Designing a nanobody for the cavity of a fatty acid-binding protein

A cavity built for lipids poses an awkward chemical problem. Its lining is largely greasy, yet hydroxyls and charges interrupt it, and a binder that displaces water from those groups may have to supply new partners for them. Our target was the liver fatty acid-binding protein of a cartilaginous fish. The structures and binding effects described here all came from computation, with nothing measured at the bench.

The target sequence was: MGISIKEKYSLVCYLSLLHCTDQTFIVMAFNGKYELENQDNFGPFMKALGLSDEMIEKGNDLKSVSEIVQNGNHFKITVTTGTKVLTNEFIVGQETDVQTPTGAKMKAIINLEGTNKLVLKAENVTSITELTGDRLVNTMTIGNIVYTRQSKKIC

The starting nanobody was: QVQLVESGGGLVQPGGSLRLSCAASGFTLSPPNMAWFRQAPGKEREGVSWLDSDDGSPTYVDSVKDRFTISRHNANNTVYLQMNMLKPEDTAIYYCAALDIYIGPIIFIFLRYWGQGTQVTVSS

Here is the predicted structure of the unmutated complex.
């Protein structure tokens, strides 16, 4: 019955070798769904932003799922936390309007370093998101406080 | 543009009551988390009460629990702070705040909007 799997892959590799460099290698490394597993320094970070312990207690919810769709330099990120869903799109290196939950828009430029590190700098906060294996590590810094979130790829 | 306008402050004797109002406008999608802060003379601004935008549940600092009640009236987009059994240490400028917070991979948002404040003075 028909062509074996090895024959199909050999034919595709042969044709891709002839046209490989222009069309078949789109970076999609961040693609996936990621579930938040743990976070460090959420309390101190939020206190540095002006929230009290009582106000932080309710917001310390670890049930968050992020879906990232990357097509080259184009990213679409959908985050679900509880019942809330927020989607944002951007192109690396280009100014974009990031939409907030309440409908405000903020201009931002998100940069990609190498193939696995996204960087967003805003006022006094730096956000770095690094893909390491099947983990997404997001580090946010304000002054001397380093807040870290780790998410595991679940599909 | 987002606007928060407080009203209802004033002078009251110990044991008295006041109801603060905060009219909010300019939010076009999900409602923000709403909060009341206060600032006593010579002190830093501190949180007093928080109203969760998702489930409407209130949070209070210990010093005002069972005396203050935060609520929202969606028909006129107004948040209230009912303050009962007022004490001299409750004397402060009270600020309405709206908090637009989002934490995800890559994108972090923390926006806080303030009203102008309304003075509450508790003295005999």
């Amino acid at each position: 019955m028909g062509i074996s799997i090895k024959e199909k892959y050999s034919l595709v590799c042969y044709l891709s070798l002839l046209h490989c460099t222009d069309q078949t290698f789109i970076v999609m490394a961040f693609n996936g769904k990621y579930e938040l597993e743990n976070q460090d320094n959420f309390g101190p970070f939020m206190k540095a932003l002006g929230l009290s312990d009582e106000m932080i207690e309710k917001g310390n919810d670890l049930k968050s799922v992020s879906e990232i769709v990357q097509n080259g330099n184009h990213f679409k990120i959908t985050v679900t936390t509880g019942t809330k869903v927020l989607t944002n799109e951007f192109i690396v290196g280009q100014e974009t309007d990031v939409q907030t939950p309440t409908g405000a828009k903020m201009k931002a430029i998100i940069n990609l370093e190498g193939t696995n590190k996204l960087v967003l700098k805003a006022e006094n906060v730096t956000s770095i998101t690094e893909l390491t294996g099947d983990r997404l590590v997001n580090t946010m810094t304000i002054g001397n406080i380093v807040y870290t979130r780790q998410s595991k790829k679940i599909c | 543009q987002v606007q928060l306008v407080e009203s209802g402050g004033g002078l009251v004797q110990p044991g008295g009551s006041l109801r603060l109002s905060c009219a909010a406008s300019g939010f076009t999608l999900s409602p923000p988390n709403m909060a009341w802060f206060r600032q006593a003379p010579g002190k830093e601004r501190e949180g007093v009460s928080w109203l969760d935008s998702d489930d409407g549940s209130p949070t209070y600092v210990d010093s005002v629990k069972d005396r203050f009640t935060i609520s929202r009236h969606n028909a006129n987009n107004t948040v209230y702070l009912q303050m009962n059994m007022l004490k001299p240490e409750d004397t402060a400028i009270y600020y309405c705040a709206a908090l637009d917070i989002y934490i995800g991979p890559i994108i972090f948002i923390f926006l806080r909007y303030w009203g102008q404040g309304t003075q509450v003075t508790v003295s005999s």

Numbering runs sequentially along each chain rather than by an antibody scheme. In the starting model, the binder's CDR3 reached into the cavity, CDR1 lay along the target loop around Thr102, and CDR2 faced the helix carrying Glu54 and Lys58. Each step made substitutions in the running best and was compared with it.

We began with Ile106Val in CDR3, where isoleucine sat among target Phe90, Ile110, Leu118 and Thr129. Computed binding was essentially unchanged, and the starting design stayed. Valine kept those neighbors and the backbone hydrogen bonds to target Ser127 and Thr129, so the extra carbon seemed dispensable.

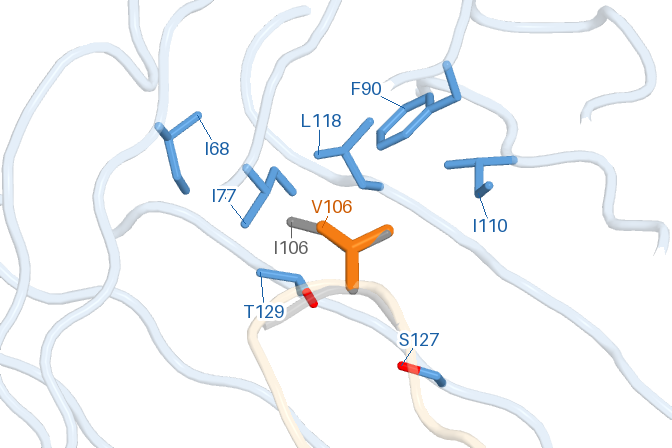
Ile106Val near target Phe90, Ile110 and Leu118, with the old side chain gray, the new one orange and target residues blue. Only one of the repeated predictions is pictured each time, with dashes for its possible hydrogen bonds; a bond that most other predictions lack is treated as absent in the text.

Next came Ala35Met/Asp100Ser/Arg112Asn. Ala35 grazed target Met55, Asp100 hydrogen-bonded to target Thr100 and Thr102, and Arg112 to the backbone of target Leu49. Predicted binding was far weaker. No reliable pose emerged, leaving the loss of those polar links a plausible but untested cause.

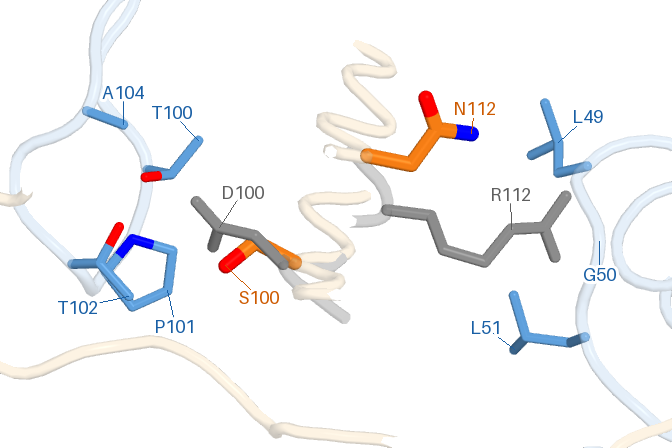
Asp100Ser and Arg112Asn beside target Leu49, Thr100 and Thr102.

Ile103Leu/Ile109Leu/Phe110Tyr altered hydrophobic residues of CDR3. Ile103 touched target Met46, Met140, Tyr147 and Arg149; Ile109 met target Thr100 and Met106; Phe110 lay against target Leu49 and Leu51. This design outperformed the start in silico and became the running best. Leu103 gave up Met140, Leu109 reached Val98, and Tyr110 traded Leu51 for target Val125 and Ile142. Binder Trp50 also gained a hydrogen bond to the target's Gly50 backbone. The loop may have fitted better, though no single substitution could claim the credit.

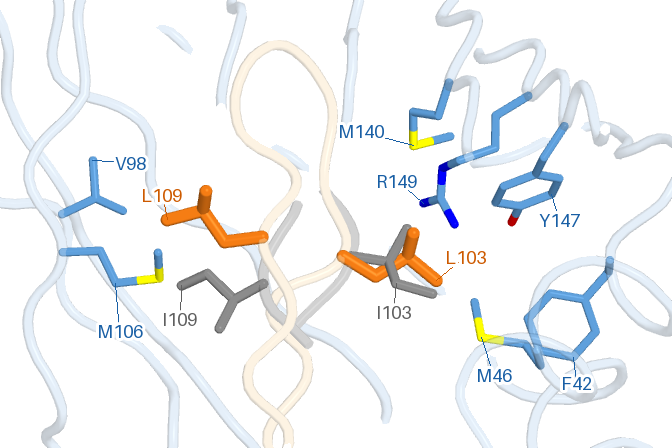
Ile103Leu and Ile109Leu among target Met46, Val98, Met106 and Tyr147.

In Leu51Tyr/Asp100Ile/Tyr102Asn, the binder's Leu51 had only brushed target Met55. Asp100 held the target threonines, while Tyr102 rested on target Val79, Leu86, Val98 and Pro101 and hydrogen-bonded to Asn88. Computed binding went down sharply, and the complex could not be placed with confidence. Putting grease at a polar site and an amide at a greasy one may have mismatched both.

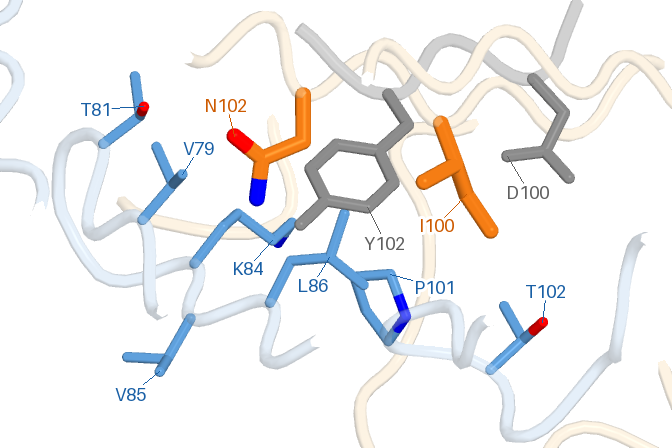
Tyr102Asn and Asp100Ile near target Val79, Leu86 and Thr102.

Ile106Met returned to the pocket where isoleucine now touched target Ile77, Phe90, Leu118 and Thr129. The variant underperformed in silico. Methionine stretched toward target Phe30, Ile68 and Phe75, but lost Phe90 and the backbone hydrogen bonds. Since valine had preserved these, a compact, beta-branched side chain probably seated the backbone better.

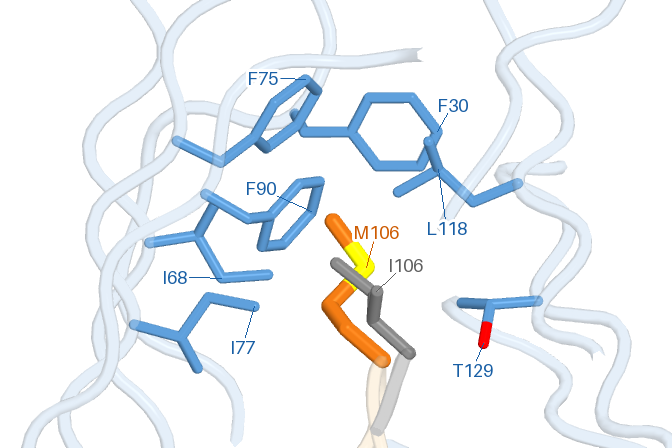
Ile106Met among target Phe30, Ile68, Phe75 and Phe90.

Leu29Val/Ser57Thr/Ile106Val followed. Leu29 lay along target Gln99, Thr102 and Gly103, Ser57 hydrogen-bonded to target Lys58, and Ile106 occupied its pocket. The set was predicted to destabilize the complex greatly. Val29 no longer reached Gln99 and Thr57 made no lasting contact, whereas Val106 kept its grip. Valine there had been harmless alone, so suspicion fell on the other two.

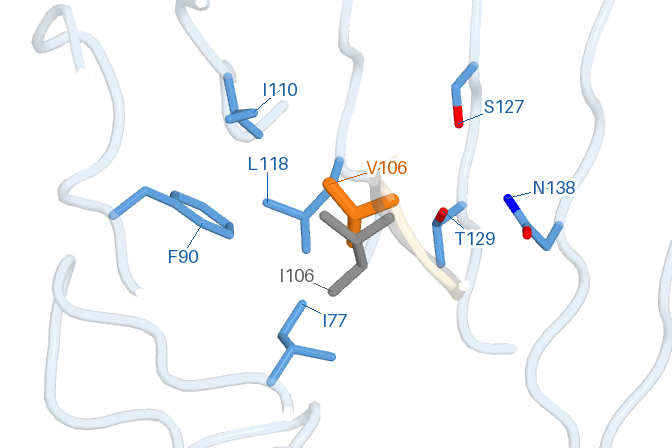
Ile106Val with target Ile77, Phe90, Leu118 and Thr129.

Asp100Asn/Ile101Asn/Tyr102Ser replaced the aspartate at the target threonines, an isoleucine against target Leu49 and Leu51, and the tyrosine over target Val79 and Leu86. Predicted binding was much weaker, with no trustworthy pose. Removing a charge and so much nonpolar surface together probably left this stretch poorly anchored.

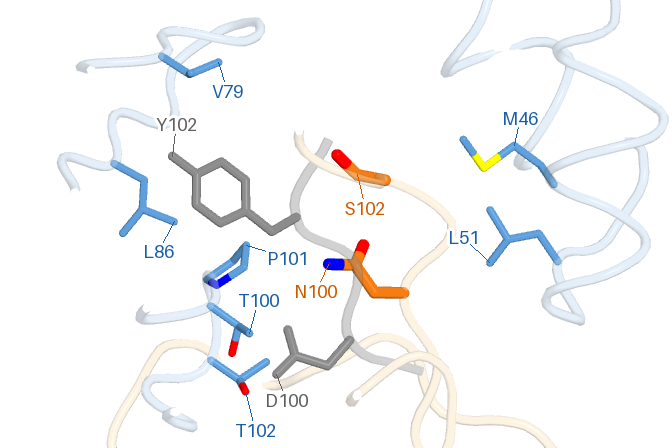
Tyr102Ser and Asp100Asn, overlaid on the earlier design's pose, near target Val79, Leu86 and Thr102.

Pro105Asp changed a proline that touched target Ser66 and Leu136 inside the cavity. Computed binding went up, and this became the running best. Aspartate kept both neighbors and added hydrogen bonds to target Ser66 and Ser151. Burying a carboxylate is usually costly, but these hydroxyls, with target Arg149 nearby, likely repaid the cost.

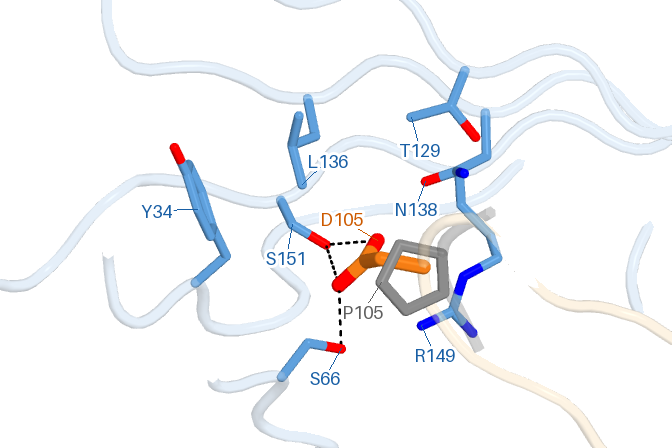
Pro105Asp beside target Ser66, Leu136, Arg149 and Ser151.

Then came Thr28Gly/Asp100Trp/Leu109Phe. Thr28 paired backbone to backbone with target Thr102, Asp100 bonded to the threonines, and Leu109 touched target Val98 and Met106. The design underperformed badly in silico, and its pose shifted. Phe109 found more neighbors, but Trp100 lacked the aspartate's hydrogen bonds and CDR1 lost its pairing with Thr102. The added bulk may have pried the binder out of register.

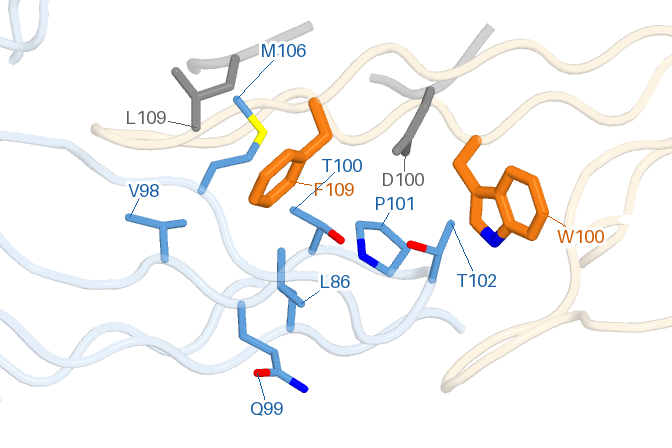
Leu109Phe and Asp100Trp around target Val98, Thr100, Thr102 and Met106.

Thr28Met/Ser53Asp/Leu103Ile changed that same threonine, a serine at the fringe of target Lys84, and the leucine against target Met46, Tyr147 and Arg149. It was predicted to diminish binding severely. Met28 kept the backbone bond, and Asp53 formed a salt bridge with Lys84, but binder Asp54 lost its own. Ile103 let go of Tyr147. These modest exchanges did not explain so large a drop.

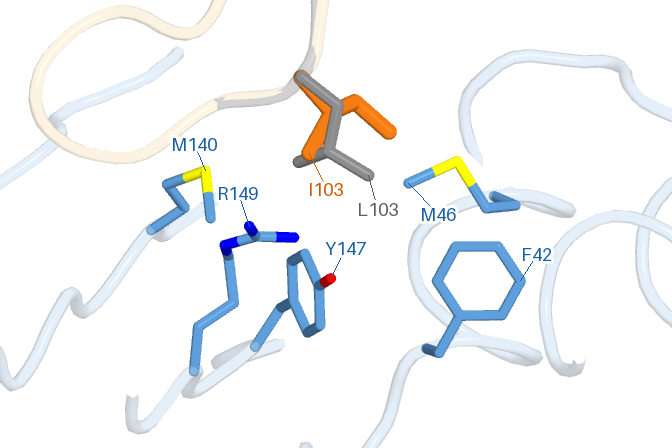
Leu103Ile among target Met46, Met140, Tyr147 and Arg149.

In Thr59Asp/Ile106Val/Leu111Gln, Thr59 had touched target Ser52 and hydrogen-bonded to Glu54, Ile106 filled its pocket, and Leu111 leaned on target Met106. Predicted binding was stronger, and all three substitutions were carried forward. Asp59 hydrogen-bonded to Ser52 and the Glu54 backbone, despite the like charge nearby. Val106 and Gln111 largely kept the old contacts, and binder Asp105 gained a salt bridge with target Arg149. Aspartates often cap the start of a helix, which may have helped here, although the step did not isolate that effect.

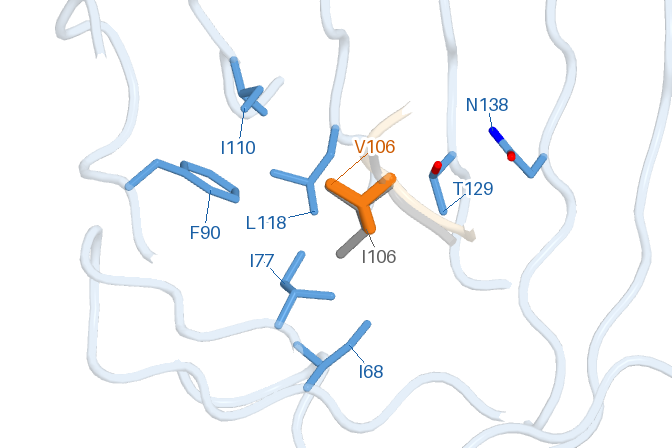
Ile106Val surrounded by target Ile77, Phe90, Leu118 and Thr129.

Thr28His tested the residue paired with the backbone of target Thr102. Computed binding held about level, so threonine stayed. Histidine made the same bond, as methionine had, suggesting that the main chain did the work here.

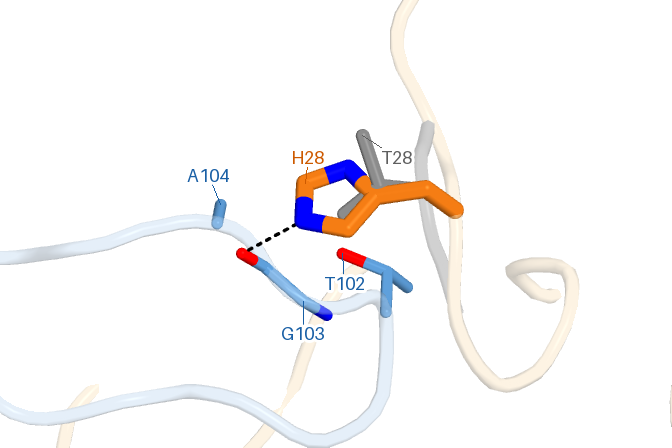
Thr28His alongside target Thr102, Gly103 and Ala104.

Asp100Tyr/Asp105Asn/Phe108Leu replaced the aspartate at the threonines, the aspartate at the serines and Arg149, and a phenylalanine enclosed by target Phe45, Leu49, Val125, Met140 and Ile142. Predicted binding fell steeply. Tyr100 touched only target Ala104, Asn105 kept the serines but lost the salt bridge, and Leu108 moved toward target Tyr147 and Arg149. Part of CDR1 also left Thr102. Any of these losses could have contributed.

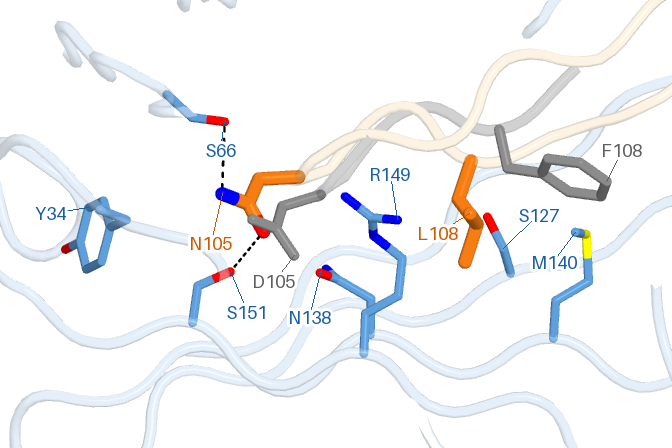
Phe108Leu and Asp105Asn near target Ser66, Met140, Arg149 and Ser151.

Pro31Ala/Ile101Val/Leu109Ile involved a proline skimming target Thr102, the isoleucine on target Leu49 and Leu51, and the leucine on target Val98 and Met106. Computed binding went down. Ala31 stayed peripheral and Ile109 added target Thr100, but Val101 hardly reached its former partners. The shorter side chain may have left a gap.

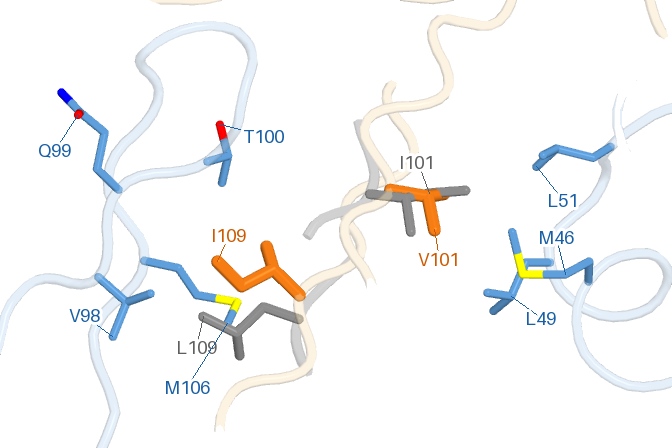
Leu109Ile and Ile101Val near target Leu49, Leu51, Val98 and Met106.

With Leu51Arg/Leu99Arg/Tyr110Phe, the departing residues were a leucine just within reach of target Met55, another against target Gly50, and a tyrosine touching target Leu49, Asn124, Val125 and Ile142. The variant underperformed by a wide margin in silico. Arg51 found no stable partner, Phe110 lost Asn124 and Ile142, and binder Trp50 lost its bond to Gly50. Arg99 made a salt bridge with target Glu123, apparently too little to compensate.

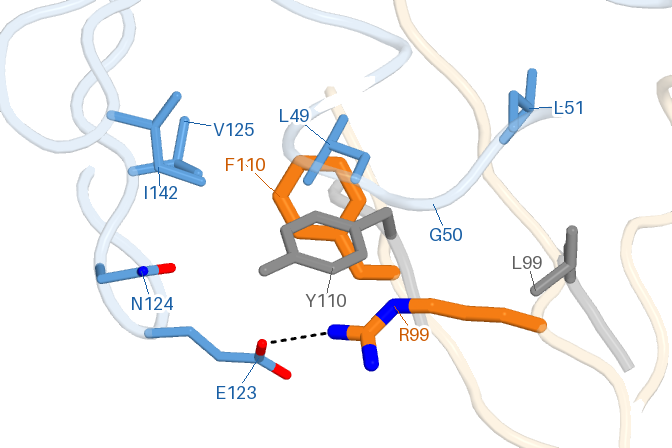
Tyr110Phe and Leu99Arg among target Leu49, Gly50, Glu123 and Ile142.

Tyr110Leu changed that tyrosine alone. Predicted binding was weaker. Like phenylalanine, leucine kept target Leu49 and Val125 but missed Asn124 and Ile142, and binder Phe108 lost contacts too. Tyrosine's longer reach seemed to help span this wall.

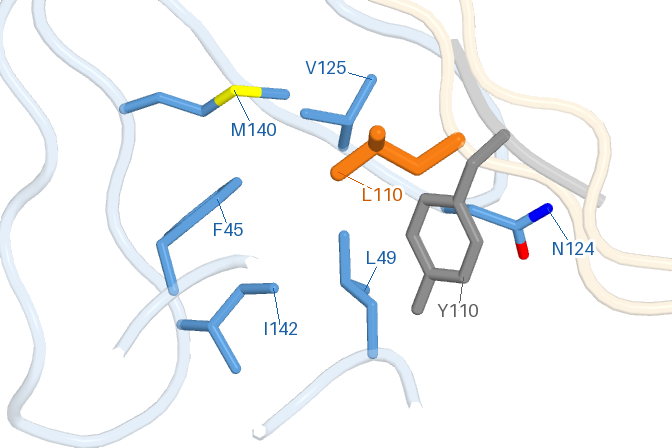
Tyr110Leu facing target Leu49, Asn124, Val125 and Ile142.

Asn33Phe put a ring where a CDR1 asparagine touched target Met55. It was predicted to destabilize the complex. Phenylalanine added contact with target Leu51, but binder Asp59 lost its bond to the Glu54 backbone, so the ring may have nudged the helix away.

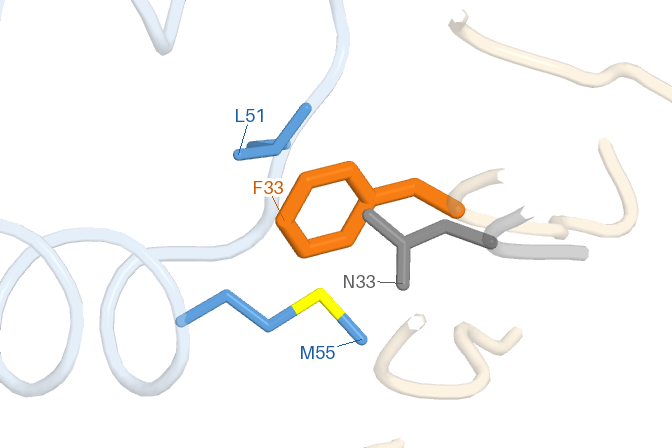
Asn33Phe next to target Leu51 and Met55.

Asp59Lys reversed the charge of the residue bonded to target Ser52 and the backbone of Glu54. Computed binding dropped heavily. Lysine formed no persistent contact, even with the glutamate, and binder Trp50 lost its hold on target Gly50, Leu51 and Ser52. Short side chains able to hydrogen-bond here, as threonine and aspartate did, seemed to matter more than opposite charge.

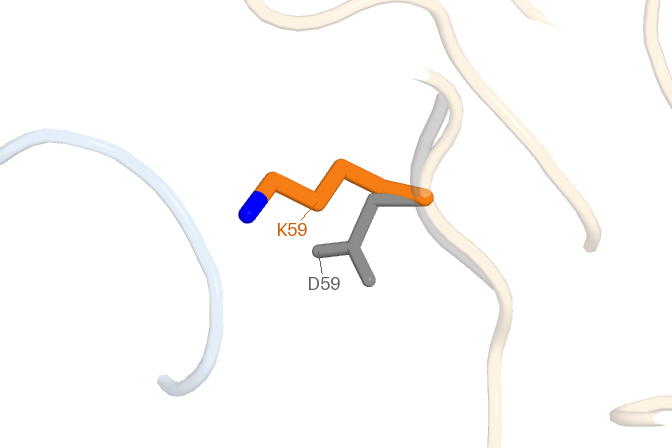
Asp59Lys, with the old binder overlaid on the new pose and no target residue near enough to draw.

The overall best carried Thr59Asp/Ile103Leu/Pro105Asp/Ile106Val/Ile109Leu/Phe110Tyr/Leu111Gln. Its interface was modelled with confidence, and its predicted binding was far stronger than the start's.

Its sequence was: QVQLVESGGGLVQPGGSLRLSCAASGFTLSPPNMAWFRQAPGKEREGVSWLDSDDGSPDYVDSVKDRFTISRHNANNTVYLQMNMLKPEDTAIYYCAALDIYLGDVIFLYQRYWGQGTQVTVSS

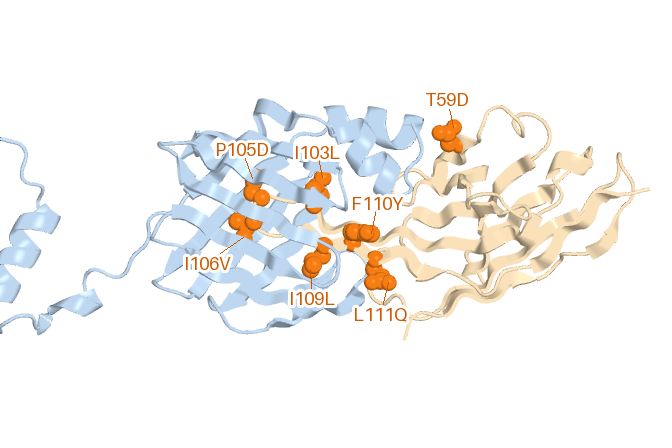
The final complex, with the target pale blue, the binder pale orange and side chains that differ from the start as orange spheres.

For this target, the predictions favored a largely hydrophobic CDR3 with precisely placed carboxylates. Single substitutions supported aspartate at binder position 105, facing target Ser66, Ser151 and Arg149; valine or isoleucine at 106; tyrosine over leucine at 110; and aspartate over lysine at 59. Combined changes suggested keeping the nonpolar contacts of binder Leu29, Ile101, Tyr102, Leu103, Phe108 and Leu109, and especially Asp100 at target Thr100 and Thr102. Every design that replaced Asp100 had much weaker predicted binding, though none changed it alone.

At the rim, the favored models paired the CDR1 backbone with target Pro101 and Thr102, and offered CDR2 aspartates to target Lys58 and Lys84. The predictions argued against methionine at binder position 106, phenylalanine at 33, and any added bulk or charge that came at the expense of existing hydrogen bonds.